The target is a MucBP domain-containing protein from Enterococcus.

Target sequence: NAHGIFSEDPQEVIYVYDRSDAAPVTVKYEDAEGNQLSEPTILSGKVGLPYESEPKEIPGWYVPEMPSNVSGTFTEEAQEVVYVYDRSDAAPVTVKYEDDKGNQLSEPTILSGKIGLPYESEPKEIHGWYVPETPSNA

Starting minibinder: SEELAEELREIYREGPFHVVRDAELRQRTYALYAKVARLIAQGAPEEEIRRALEEFREWAERVAAALQ

Every structure and every shift in binding described here is a computed prediction, not a measurement.

What happens with isoleucine in place of the binder's Gly15, leucine in place of Phe17 and glutamate in place of Gln27?

Result: The modelled interaction gets stronger, and this variant becomes the parent for further changes. The starting design has no reliable placement on the target. Now Leu17, in the loop, rests against target Tyr62, and Glu27, in helix 2, against target Glu57, while Ile15 makes no lasting contact. No single change can take the credit.

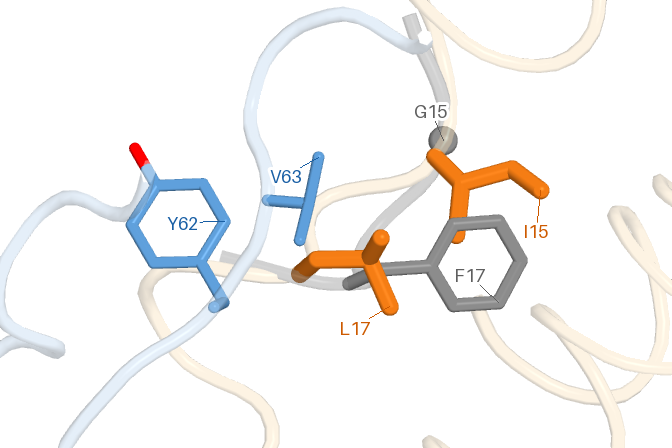
Leucine in place of Phe17 and isoleucine in place of Gly15, with old side chains gray, new ones orange, and target Tyr62 and Val63 blue. Only one of the repeated predictions is pictured each time, with dashes for its possible hydrogen bonds; the description keeps to bonds found in a majority of the models.

What about isoleucine in place of Val19 and tryptophan in place of Arg38?

Result: The modelled interaction gets much weaker. In the parent, loop residue Val19 touches target Asp89, and Arg38 in helix 2 forms a salt bridge with target Glu52. Bulky, neutral tryptophan cannot pair charges, which may be why the variant has no settled position, though Ile19 could contribute.

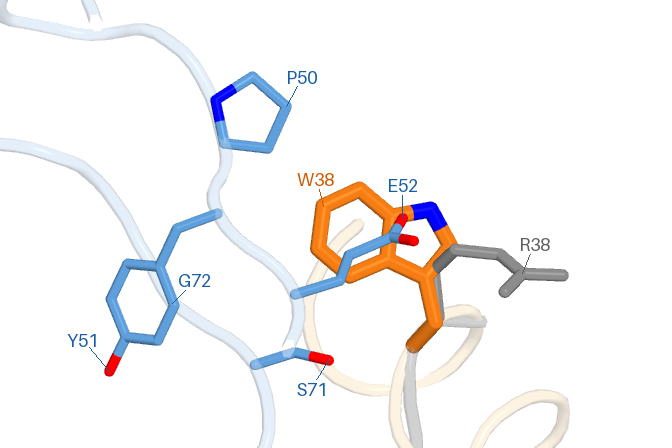
Tryptophan in place of Arg38, overlaid on the parent's pose, with target Pro50, Glu52 and Ser71.

How does the binder fare with glutamate in place of both Arg26 and Tyr30, and lysine in place of Arg38?

Result: A much weaker modelled interaction follows, with no dependable pose. The parent's Arg26 pairs with target Glu57, and its Tyr30 lies against target Pro55, Val63 and Met66. The glutamates probably bring repulsion to the first site and unwelcome charge to the second, which is nonpolar. Lys38 keeps its position's charge, but its own effect is unknown.

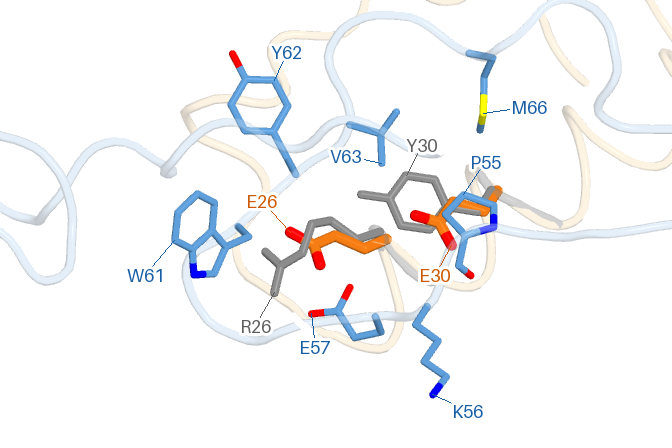
Glutamate in place of Tyr30 and Arg26, overlaid on the parent's pose, with target Pro55, Glu57, Val63 and Met66.

What follows from lysine in place of Leu17, serine in place of Pro45 and glutamine in place of Leu67?

Result: The modelled interaction weakens sharply, and the binder's placement becomes uncertain. Of the three original residues, only Leu17 steadily touches the target, at Tyr62. Lysine may suit that ring less well, although the other changes could affect the binder's fold.

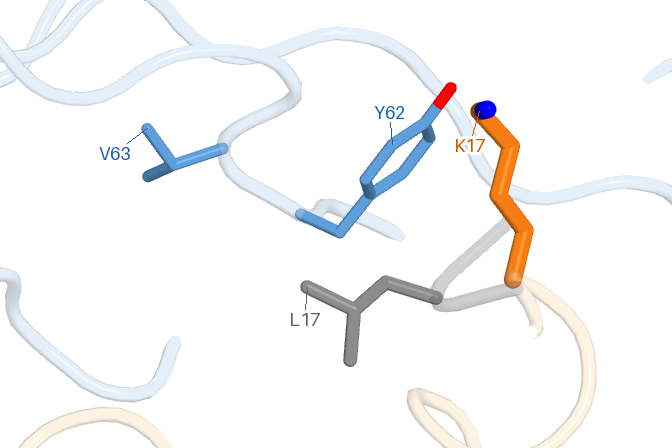
Lysine in place of Leu17, with target Tyr62 and Val63.

What about alanine in place of Glu2, phenylalanine in place of Leu17 and aspartate in place of His18?

Result: The modelled interaction gets weaker. Phe17 still meets target Tyr62, which Arg26 now also reaches, and position 2 stays out of steady contact. Asp18 keeps the backbone hydrogen bond to target Asp89 but brings two negative charges together, a plausible cost.

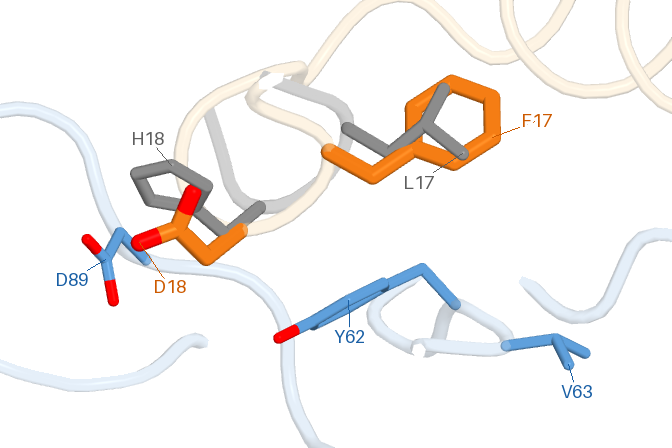
Aspartate in place of His18 and phenylalanine in place of Leu17, with target Tyr62 and Asp89.

What comes of isoleucine in place of Arg13 and lysine in place of Arg21?

Result: The modelled interaction is far weaker, and no clear pose emerges. In the parent, Arg13 in helix 1 grazes target Glu65, while Arg21 in the loop hydrogen-bonds to the backbone of target Ala90 and touches neighbouring Ala91. Disturbing these contacts, or losing positive charge near an acidic surface, could be responsible.

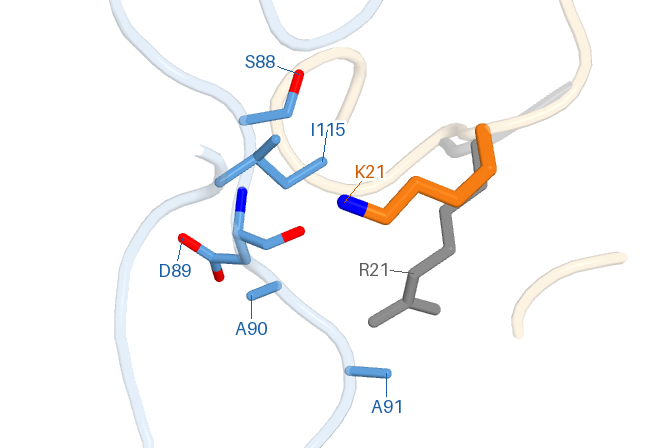
Lysine in place of Arg21, overlaid on the parent's pose, with target Asp89, Ala90 and Ala91.

What does threonine in place of Arg38 do?

Result: This change alone makes the modelled interaction much weaker and leaves the pose unresolved. Threonine is short and neutral, suggesting that arginine's reach and salt bridge to target Glu52 matter. Its branching may also suit the helix poorly.

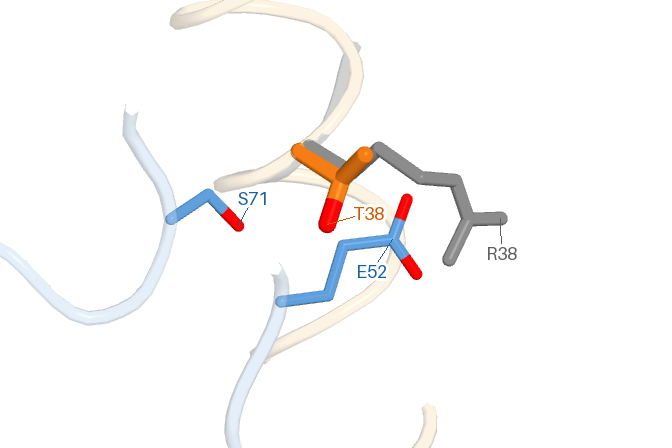
Threonine in place of Arg38, overlaid on the parent's pose, with target Glu52 and Ser71.

What happens with valine in place of Leu17, glycine in place of Ala31 and leucine in place of Arg38?

Result: The modelled interaction weakens greatly, with no reliable placement. Leucine cannot form the salt bridge to target Glu52, and valine has less reach toward target Tyr62. Ala31 only brushes target Glu54, but glycine there may loosen helix 2. Any of these could contribute.

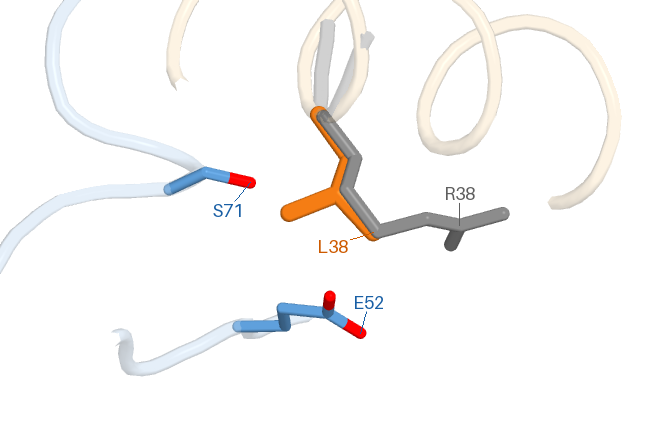
Leucine in place of Arg38, overlaid on the parent's pose, with target Glu52 and Ser71.

How does the binder fare with arginine in place of Glu27 and isoleucine in place of Ala64?

Result: The modelled interaction gets much stronger, and this variant becomes the parent. Arg27 touches target Glu57 more lightly than Glu27 does, and position 64, in helix 3, has no steady target contact before or after. Tyr12 gains packing against target Pro64, while Arg21 and Arg26 lose theirs against target Ala91 and Glu57, respectively. These contacts hardly explain so large a gain. Relief of repulsion near target Glu57 is plausible, but Ile64 may also help.

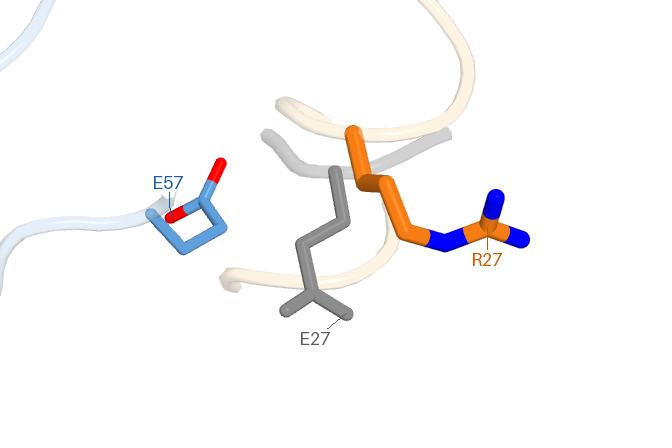
Arginine in place of Glu27, with target Glu57.

What does leucine in place of Arg38 do on its own in this parent?

Result: The modelled interaction gets weaker. Leu38 sits against target Glu52 and Ser71, but the salt bridge is gone. Packing apparently does not make up for the lost charge pair.

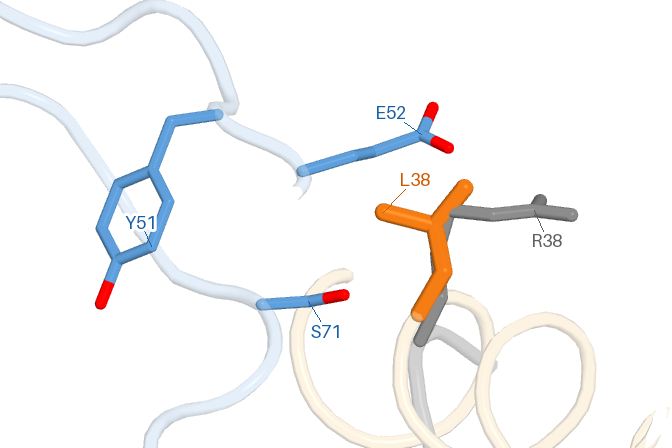
Leucine in place of Arg38, with target Tyr51, Glu52 and Ser71.

What about lysine in place of Arg21 and glutamine in place of Arg38?

Result: Again the modelled interaction weakens. Gln38 hydrogen-bonds to target Glu52 and, through its backbone, to target Ser71, but carries no charge. Lys21 loses arginine's hydrogen bonds to the backbone of target Asp89 and Ala90, and merely skims nearby Ala91. Either loss could matter.

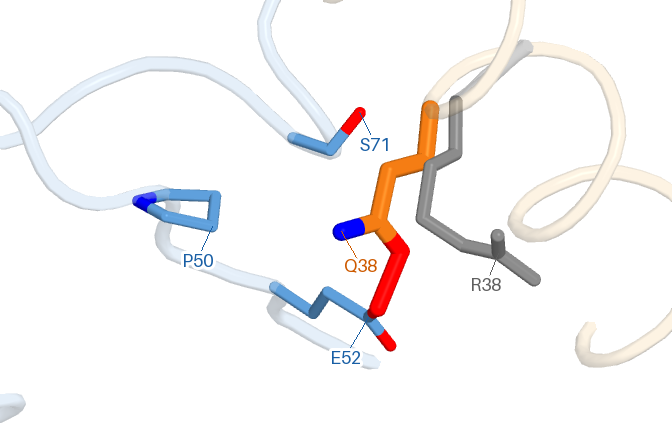
Glutamine in place of Arg38, with target Pro50, Glu52 and Ser71.

What follows from arginine in place of Ala23 and phenylalanine in place of Tyr30?

Result: The modelled interaction becomes much weaker. Position 23, in helix 2, only grazes target Glu57 either way. Phe30 still lies against target Pro55 and Met66 but, lacking a hydroxyl, loses the hydrogen bond to the backbone of target Val63, along with the packing there. That is the likelier cause, and a new salt bridge from Arg13 to target Glu65 does not rescue the variant.

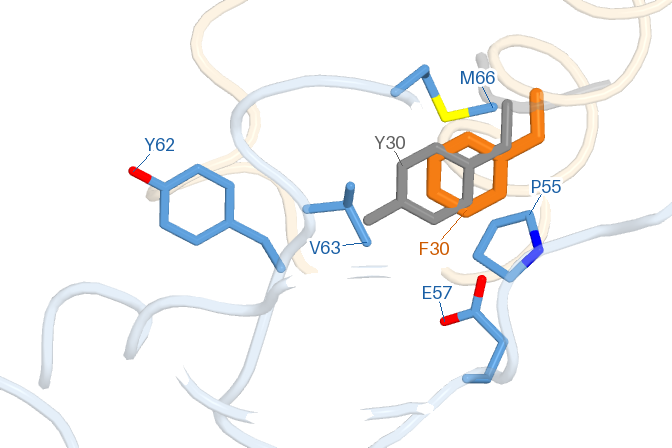
Phenylalanine in place of Tyr30, with target Pro55, Val63 and Met66.

What comes of methionine in place of His18, asparagine in place of Ala23 and leucine in place of Tyr30?

Result: The modelled interaction is far weaker than the parent's. Met18 and Asn23 preserve their positions' contacts, while Arg13 gains a salt bridge to target Glu65 and Arg26 a hydrogen bond to the backbone of target Trp61. Yet Leu30, like phenylalanine, loses hold of target Val63, again suggesting a need for tyrosine's hydroxyl.

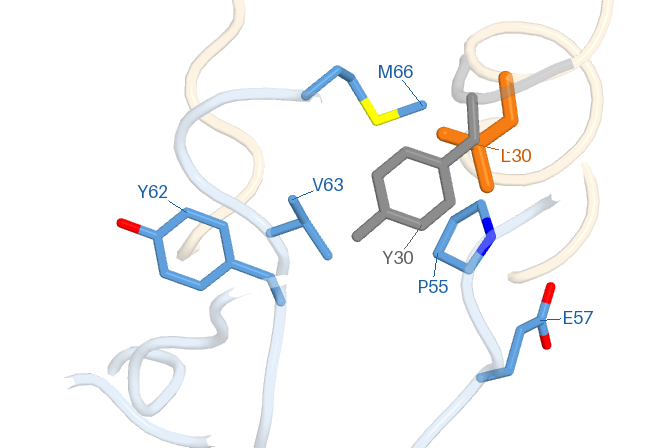
Leucine in place of Tyr30, with target Pro55, Val63 and Met66.

What happens with leucine in place of both Tyr12 and Tyr30, and isoleucine in place of Val19?

Result: The modelled interaction weakens sharply, leaving no settled pose. Both parent tyrosines, one in helix 1 and one in helix 2, hydrogen-bond to the backbone of target Val63, which leucine side chains cannot do. That probably hurts, although Ile19 may also disturb packing against target Asp89.

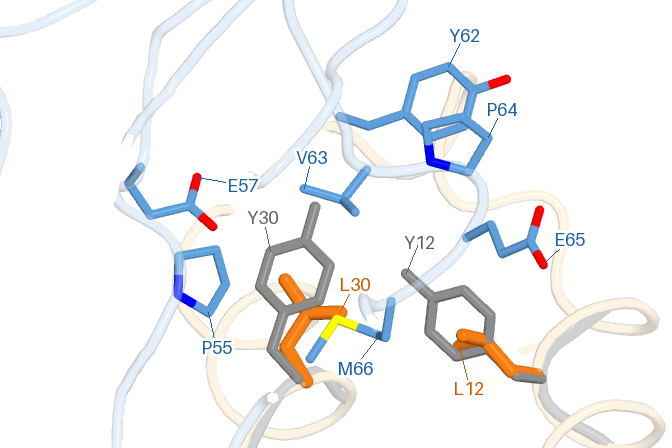
Leucine in place of Tyr30 and Tyr12, overlaid on the parent's pose, with target Val63, Pro64 and Met66.

What about phenylalanine in place of Arg27, isoleucine in place of Tyr30 and glycine in place of Tyr33?

Result: A much weaker modelled interaction follows, and placement is uncertain. Helix 2 gives up a positive charge near target Glu57, the hydroxyl that bonds to target Val63 and a ring resting on target Met66. Their effects cannot be separated.

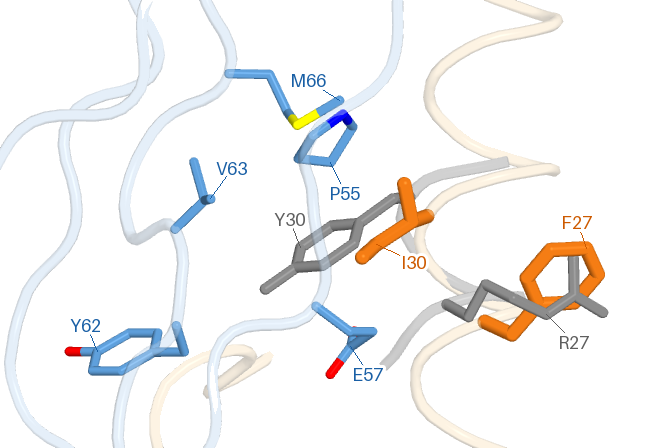
Isoleucine in place of Tyr30 and phenylalanine in place of Arg27, overlaid on the parent's pose, with target Glu57, Val63 and Met66.

What does proline in place of Ala34 do?

Result: The modelled interaction gets stronger, and the change is kept. Ala34 only brushes target Val70, whereas Pro34 nestles against target Glu52, Ser53, Glu54 and Val70, and its backbone hydrogen-bonds to target Ser71. Packing shifts elsewhere: Arg26 gains target Glu57 and Tyr62, Tyr30 trades target Met66 for Lys56, and Tyr12 loses target Pro64. Arg38 stops packing against target Glu52 but keeps the salt bridge. Proline often disrupts helices, yet here in helix 2 the closer fit appears to outweigh that cost.

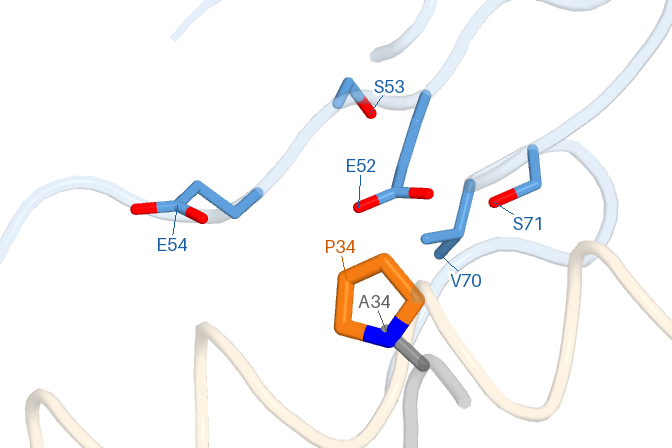
Proline in place of Ala34, with target Glu52, Ser53, Glu54, Val70 and Ser71.

This variant is the best overall. It carries Ile15, Leu17, Arg27, Pro34 and Ile64, its interface is confidently predicted, and its modelled interaction is much stronger than the starting design's.

Final sequence: SEELAEELREIYREIPLHVVRDAELRRRTYALYPKVARLIAQGAPEEEIRRALEEFREWAERVIAALQ

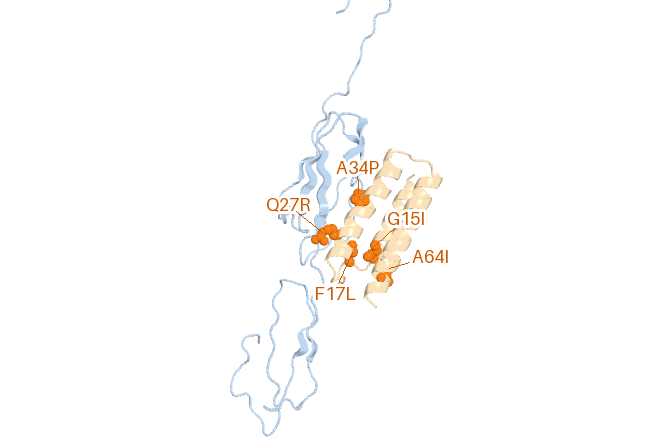
The final complex, with the target pale blue, the binder pale orange and side chains that differ from the start as orange spheres.

The predictions favor a binder that meets this target's acidic residues with positive charge from helix 2: Arg38 and Lys35 at target Glu52, and Arg26 and Arg27 at target Glu57. They favor tyrosine at position 30, and probably 12, combining a ring for packing with a hydroxyl for the backbone of target Val63. Compact proline suits position 34, beside Tyr33 resting on target Met66 and Val70. In the loop, Leu17 and His18 cover target Tyr62, while Val19, Arg21 and the His18 backbone engage the target around Asp89, though none is tested alone.

The predictions argue most directly against removing Arg38, and consistently, though always alongside other changes, against replacing Tyr30. More tentatively, they disfavor lysine at position 21 and acidic side chains near target Glu57 or Asp89.